Fitting a minibinder to a bacterial antitoxin domain

A binder at this site had to cover exposed nonpolar side chains while also satisfying charged residues of both signs and the backbone groups of glycine-containing loops. The target was a bacterial antitoxin Xre/MbcA/ParS-like toxin-binding domain-containing protein, and the binder was an 82-residue miniprotein of helices and strands. All structures here were modeled, so every effect on binding is a prediction rather than a measurement.

Target sequence: MATPRSVGSSAGRAASARPDLRAHDSAIRAPFHAVARELTDLLGARLVAYIAKVSETRAVHEWGAQGRGPKDASVAPRLRLALQVASLIAQRDSPDVAQAWFQGLNPQLGDRSPARLLREGDLAEVGPEIVAAARAFVIGG

Starting binder: MSLEELAEEAVRRLEKYFDPEDILLHSRPPPGPGSRRQFIFIVKASERISSPEGRERLLREVRALREEFAELGASSYVFVML

This is the structural model for those sequences.
Amino acid sequence: MATPRSVGSSAGRAASARPDLRAHDSAIRAPFHAVARELTDLLGARLVAYIAKVSETRAVHEWGAQGRGPKDASVAPRLRLALQVASLIAQRDSPDVAQAWFQGLNPQLGDRSPARLLREGDLAEVGPEIVAAARAFVIGG
Amino acid sequence: MSLEELAEEAVRRLEKYFDPEDILLHSRPPPGPGSRRQFIFIVKASERISSPEGRERLLREVRALREEFAELGASSYVFVML
């Protein structure tokens, strides 16, 4: 998830906007508790807990309520990527479609689920693939 | 065979793995020029796919359906919900 150059999103002409760039910017800038809360609103606490590798949804709710944060430092970047992707899909379709997309066999990911890749994969390697698969899904490819 | 006929057939084939009331078909037009029409089957997990053998059979069906939709110029997805 290297920050793309945002110069291309500065609509030289008015009206040009890239939803994927806006979703990316929002996920990067928000404080973690807001990320956890918004992601939970979009995907539900059980799916967020699964992606974060925690056994109980109570932990997810505590993160969103500014309680105790996650012990594992890898949780925050994983959930930020998940929020970027979930927001992009939900803007095009709905939270229900985003939830299904995260759990489903994805042809752009070799029939692997995005949620499992986020949970188990090296984010530096799987993150760009997941973002590309989400863009393909949203754009209709 | 038309995309609509294939979508109806796909629902019937998925009923081997899921209860009919748990299969939701969502199709949407191409979001822009050069894009493909998409068929999204959202299904609720069932006991029939709880075993490795059941999951393998479903995966083969999903791949077959994906190829058939692609031959008619469309993308397809089967998403399993808990």

At the outset, binder strands lay against target A100, W101 and F137, a binder loop followed target I139 and G140, and binder arginines paired with target D93 and D111. Below, residues numbered up to 82 belong to the binder, and those from 92 upward to the target. Each step edited the parent sequence, meaning the best design up to that point.

Step 1. R66T+V80L changed an arginine in helix 2, which lay against target P107 and formed a salt bridge with D111, and a valine in strand 3, which grazed Q103 and G104. The pair was computed to be unfavorable and was dropped. The variant could not be placed reliably on the target. Threonine lacks the reach and charge for the salt bridge, a plausible cost, though the leucine may also have contributed.

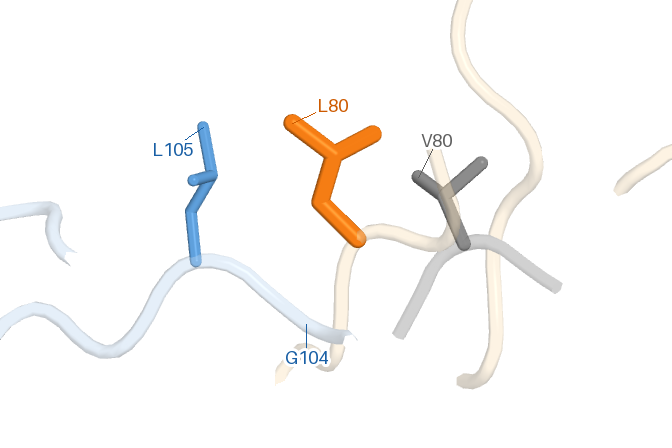
V80L near target G104 and L105, with the old side chain in gray, the new one in orange and target residues in blue. Only one of the repeated predictions is pictured each time, with dashes for its possible hydrogen bonds; the discussion ignores those that don't recur across predictions.

Step 2. S76F+V80P altered strand 3, where S76 had no lasting target contact and V80 only brushed Q103 and G104. Predicted affinity was higher, and this became the parent sequence. P80 settled against Q103 and G104, while F76 found no steady partner. Binder H26 gained contacts with D93 and V97, although I42 and M81 left A100. Proline restricts the backbone and may have shaped the strand to suit the target, but its effect was not isolated.

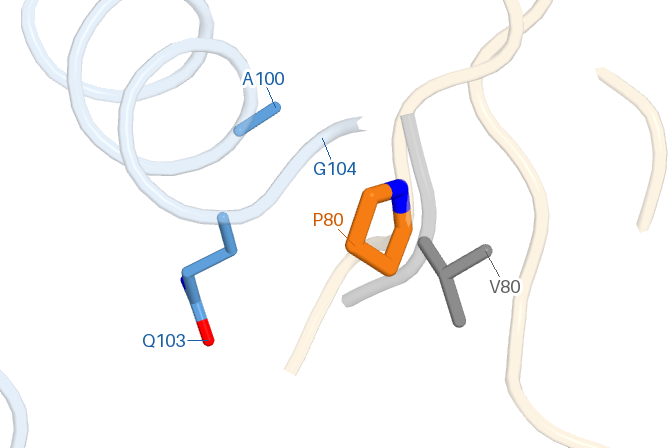
V80P beside target A100, Q103 and G104.

Step 3. V62A+Y77W+F79S replaced a helix 2 valine touching target L105 and two aromatics in strand 3: Y77, against P107 and F137, and F79, against A100, W101 and F137. The calculation strongly disfavored the set, and the parent sequence stood. No dependable binding arrangement emerged. A small, polar serine probably left the nonpolar patch under F79 uncovered, though either other edit could share the blame.

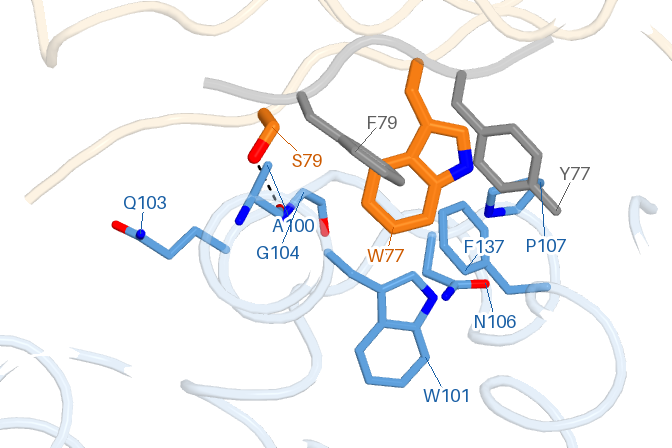
Y77W+F79S with target residues including A100, W101, P107 and F137.

Step 4. H26I+Q38M removed two polar side chains. H26 in strand 1 had hydrogen-bonded to target D93 and touched V97, while Q38 in strand 2 had bonded to the F137 backbone and touched G140. The edits were predicted to destabilize the complex and were not kept. I26 made no steady contact, and M38 rested on F137 and G140. Nonpolar contact apparently did not repay the lost hydrogen bonds and the looser packing of binder R28.

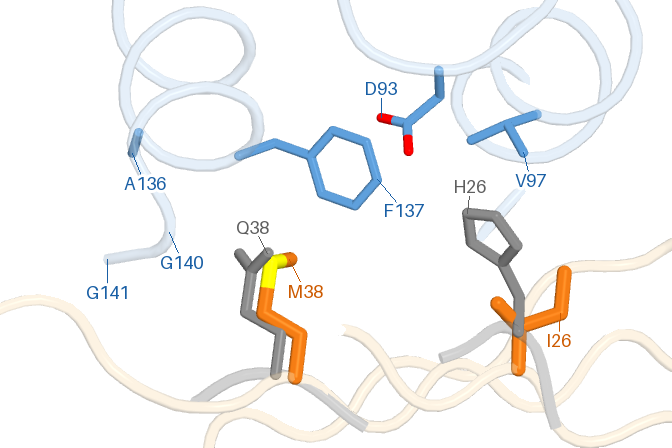
H26I+Q38M with target residues including D93, V97, F137 and G140.

Step 5. R63H+F79V changed a helix 2 arginine paired with target D111 and the ring covering A100, W101 and F137. Predicted affinity was much lower, so the parent sequence remained. The variant's position was too uncertain to assign contacts. Histidine is shorter than arginine and mostly neutral, and valine covers less surface than phenylalanine, so both parts of the interface may have suffered.

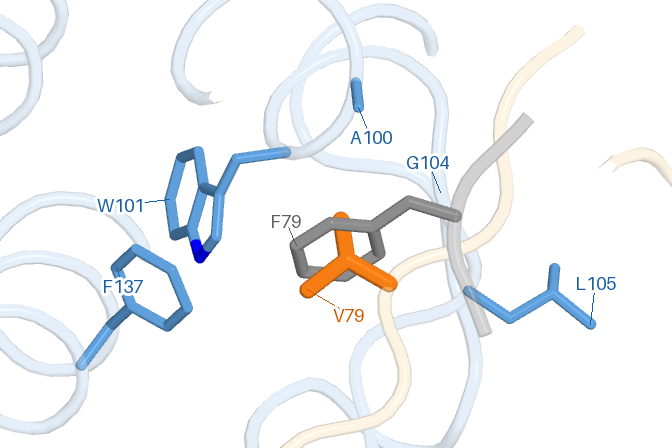
F79V among target A100, W101, G104, L105 and F137.

Step 6. P31I+S46T edited two loop residues: P31 lay on target I139 and G140, and S46 had no regular partner. The calculation favored the pair, and both edits were carried forward. I31 touched only I139, T46 stayed out of contact, and H26 lost its hold on D93 and V97. Isoleucine is a reasonable neighbor for another isoleucine, but these contacts did not explain the gain.

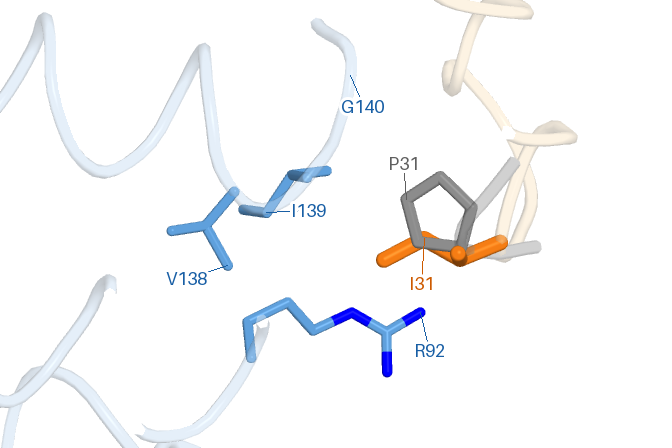
P31I near target R92, V138, I139 and G140.

Step 7. Y77M+V78W+L82T covered strand 3 and the chain's end. Y77 had rested on target P107 and F137, V78 had skimmed G104 and L105, and L82 had touched Q99. The combination was computed to be highly unfavorable and was discarded. With no trustworthy pose, the cause remained uncertain; a bulky tryptophan may have crowded the target loop while methionine gave up an aromatic contact.

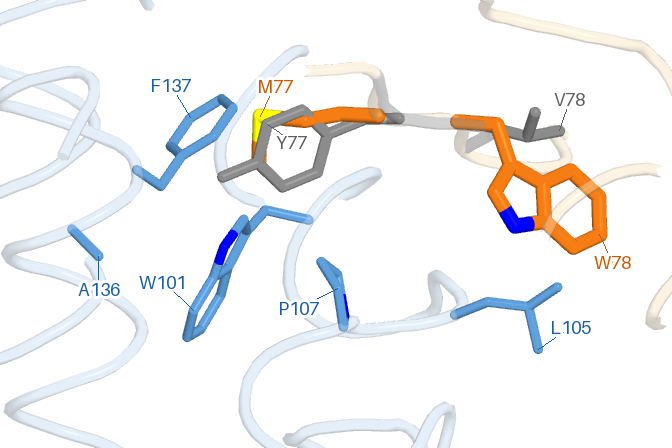
Y77M+V78W, with the variant laid onto the earlier design's pose, near target W101, L105, P107, A136 and F137.

Step 8. Q38M+V62E+L82R replaced the glutamine bonded to the target F137 backbone, the valine on L105 and the leucine on Q99. These edits were predicted to destabilize the complex greatly, and none was retained. M38 kept its neighbors without the hydrogen bond, E62 left L105, and R82 only grazed Q103. The salt bridge from binder R66 to D111 also disappeared. A carboxylate probably suited neither nonpolar L105 nor the nearby acidic D111.

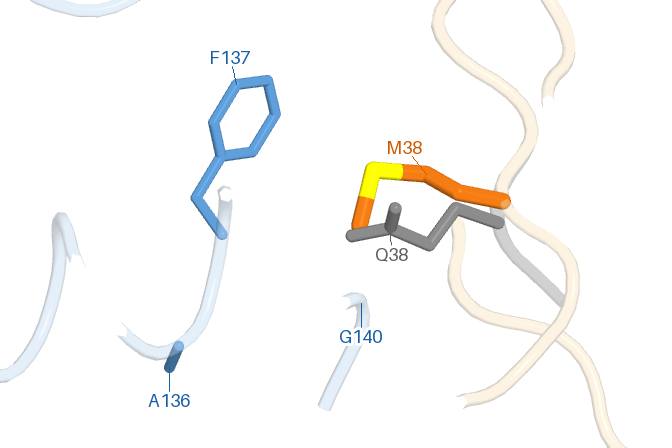
Q38M beside target A136, F137 and G140.

Step 9. I40M+L59A+Y77S changed I40 in strand 2, which touched target F137, L59 in helix 2, which touched D111, and Y77, which spanned P107 and F137. The calculation disfavored them by a wide margin, leaving the parent sequence in place. The model gave no clear placement. Shrinking two side chains while altering another beside F137 likely removed too much close packing.

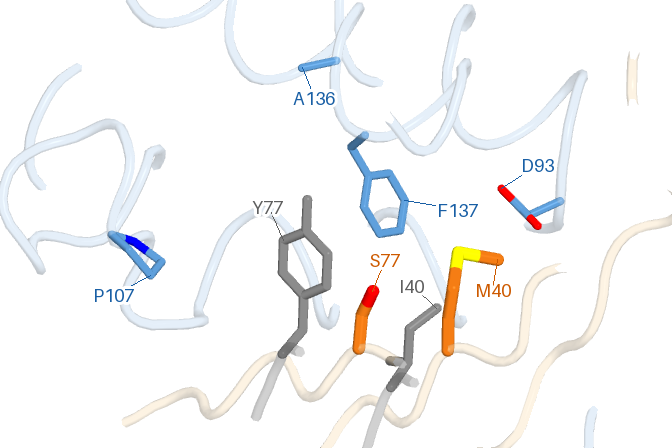
I40M+Y77S near target D93, P107, A136 and F137.

Step 10. L82E alone replaced the terminal leucine, which lay against target Q99. The edit was predicted to stabilize the complex and entered the parent sequence. E82 made only glancing contact with Q103, and P80 eased away from that residue. However, H26 regained its bond to D93, I42 returned to A100, and F79 reached G104. A polar end may have let the strands seat better, since glutamate itself formed no salt bridge with the target.

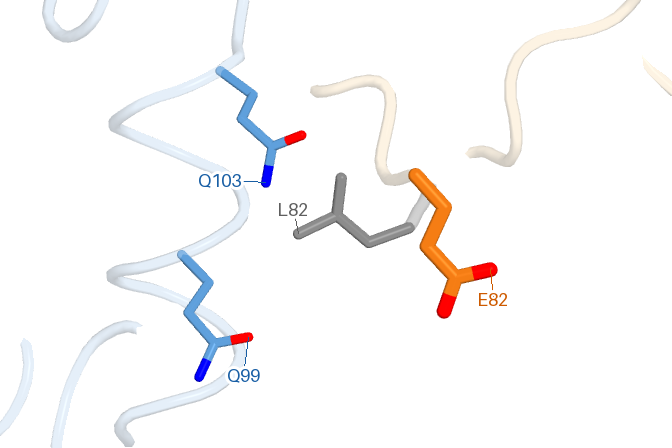
L82E with target Q99 and Q103.

Step 11. R66L+F79L put leucines in place of the arginine at target P107 and D111 and the phenylalanine over A100, W101, G104 and F137. Predicted affinity was far lower, and the pair was set aside. L66 still touched P107 but could not form the salt bridge, and L79 no longer reached G104. Binder I42, V62 and Y77 also lost contacts. Nonpolar character alone seemed a poor substitute for the charge, the ring, or both.

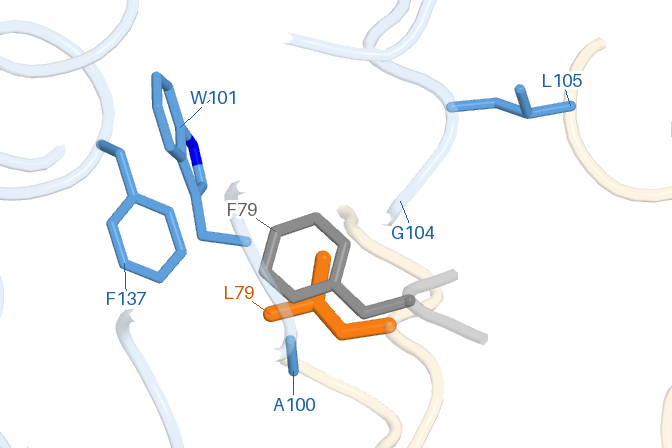
F79L among target A100, W101, G104, L105 and F137.

Step 12. L59R+P80L exchanged the leucine against target L105 and D111 and the proline against G104. The result was computed to be very unfavorable, so the parent sequence was unchanged. R59 formed a salt bridge with D111 but left L105, L80 sat loosely by Q103 and G104, and binder V78 lost its backbone hydrogen bond with L105. The added charge pair apparently could not offset a poorer fit along this target loop.

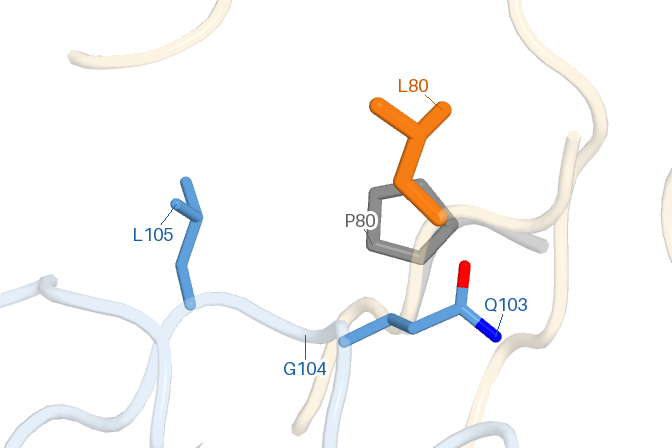
P80L beside target Q103, G104 and L105.

Step 13. K16R+V43M+M81T combined two positions without steady target contact, in helix 1 and strand 2, with a strand 3 methionine touching target A100. The set was favored by the calculation and became the parent sequence. T81 met both A100 and Q103, and V78 closed onto L105, although P80 loosened from G104. Threonine suits strands and was the only new residue in contact, but indirect help from R16 or M43 could not be excluded.

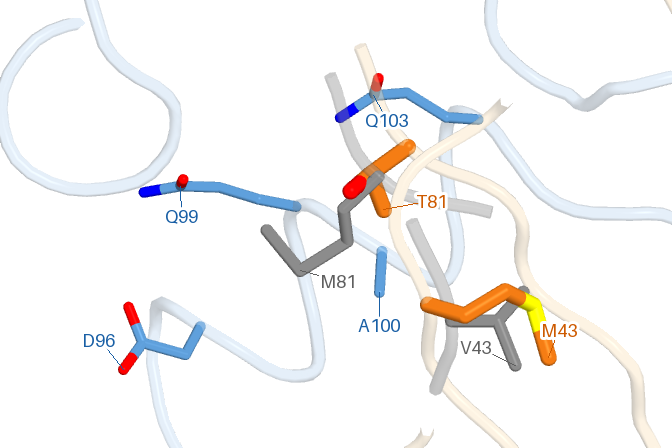
V43M+M81T near target D96, Q99, A100 and Q103.

Step 14. I31V+P80V shortened the loop residue on target I139 and restored valine where proline lightly touched Q103, G104 and L105. Predicted affinity was markedly lower, and neither edit was kept. V31 still met I139 and V80 brushed Q103 and G104, but H26 lost D93 and V62 lost L105. New bonds from S75 and Y77 to the G141 backbone did not appear to compensate. Proline may have mattered more for backbone shape than for direct contact.

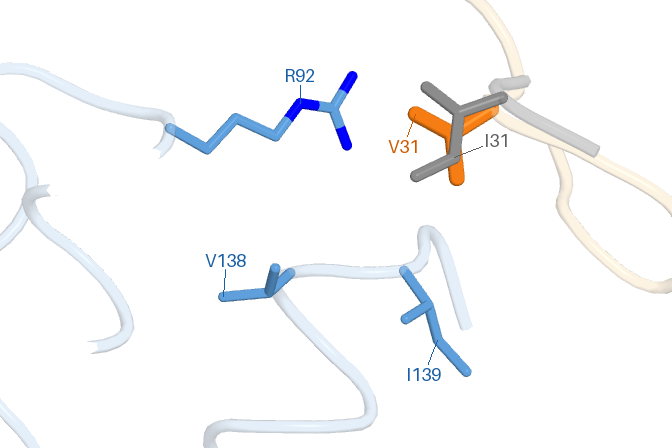
I31V near target R92, V138 and I139.

Step 15. R55V+L58D altered the rim of the interface on helix 2, where both residues grazed target L105 and R55 also approached D111. The pair was predicted to destabilize the complex severely and was dropped. Neither new residue held a contact, and V78 lost both its backbone bond and its packing with L105. Making the helix more negative near D111 may have repelled the target loop, and aspartate may also have weakened the helix.

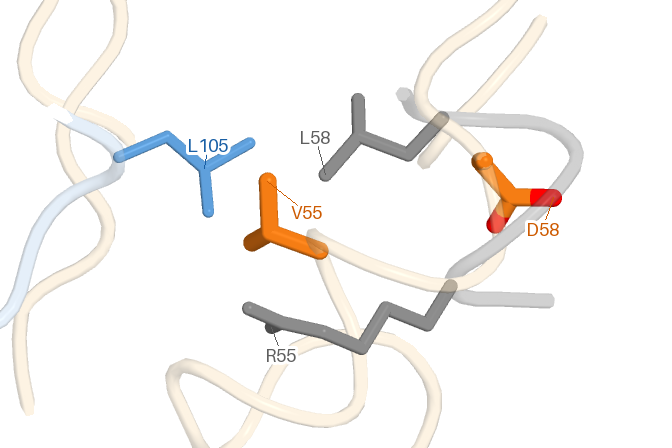
R55V+L58D near target L105, with the old binder laid onto the new pose.

Step 16. V62M+R63Y+F79Y changed the valine on target L105, an arginine paired with D111, and the ring over A100, W101, G104 and F137. The calculation heavily disfavored this variant, and the parent sequence stood. M62 and Y79 kept the same neighbors, Y63 hydrogen-bonded to D111, and L59 and V78 no longer pressed against L105. Likely costs included the lost charge pair, crowding around L105 and a hydroxyl in a nonpolar patch.

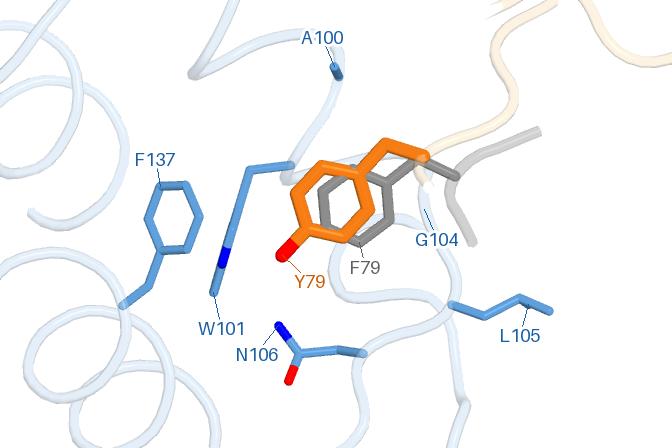
F79Y with target residues including A100, W101, G104 and F137.

Step 17. E71A+E82N removed two negative charges. E71 in helix 2 had no stable target contact, while E82 made a backbone hydrogen bond with target Q103. Predicted affinity was essentially unchanged, and the parent sequence was retained. N82 kept that bond and A71 remained out of contact, suggesting that position 82 did not need a side-chain charge.

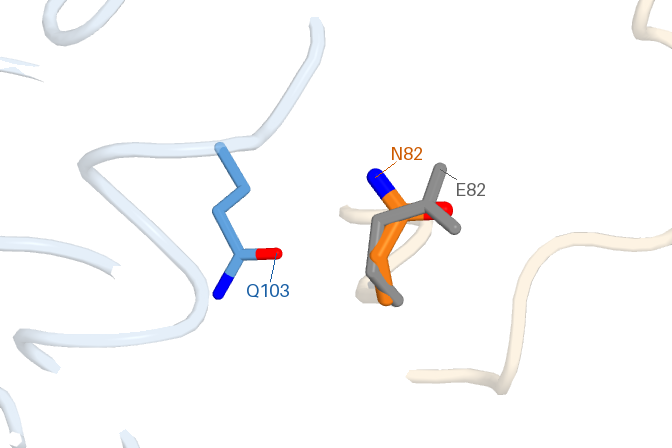
E82N beside target Q103.

Step 18. L59P alone replaced the helix 2 leucine lying against target L105 and D111. It was computed to be unfavorable and was not adopted. P59 held no target contact, and V78 lost its packing against L105. The leucine probably helped enclose L105, and proline, which lacks a backbone NH, may also have distorted the helix.

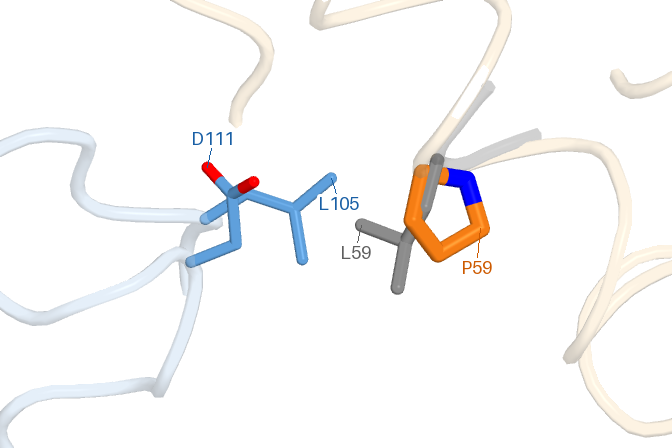
L59P near target L105 and D111.

The best design came from step 13 and carried K16R+P31I+V43M+S46T+S76F+V80P+M81T+L82E. The calculation favored it greatly over the starting binder, and its interface was modeled with confidence.

Final binder: MSLEELAEEAVRRLERYFDPEDILLHSRPPIGPGSRRQFIFIMKATERISSPEGRERLLREVRALREEFAELGASFYVFPTE

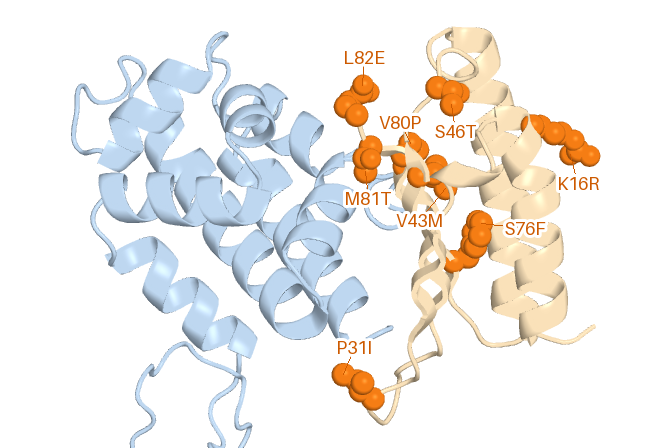
The whole final complex, with the target in pale blue, the binder in pale orange and side chains that differ from the start as orange spheres.

Overall, the predictions favored a nonpolar center with specific polar contacts around it. Binder F79 covered target A100, W101, G104 and F137, flanked by I40, I42 and the aromatic Y77. Binder L59, V62 and V78 enclosed target L105, with V78 also pairing with its backbone. Arginines suited the target's acids, with R63 and R66 at D111 and R28 at D93, where H26 added a hydrogen bond. Binder S35, R36 and Q38 bonded to the target backbone at I139, G140 and F137, respectively, while I31 lay on I139. Near target Q103, the favored chain ended in proline at 80, threonine at 81 and a polar residue at 82.

The predictions argued against replacing Y77, F79 or P80, removing the arginines facing D111, giving up the Q38 hydrogen bond, placing acids beside L105, or putting proline at 59. Only the last of these was tested alone, so the others rested on combined edits. The favored edits all lay at or beyond the edges of the interface and left its aromatic center and salt bridges intact.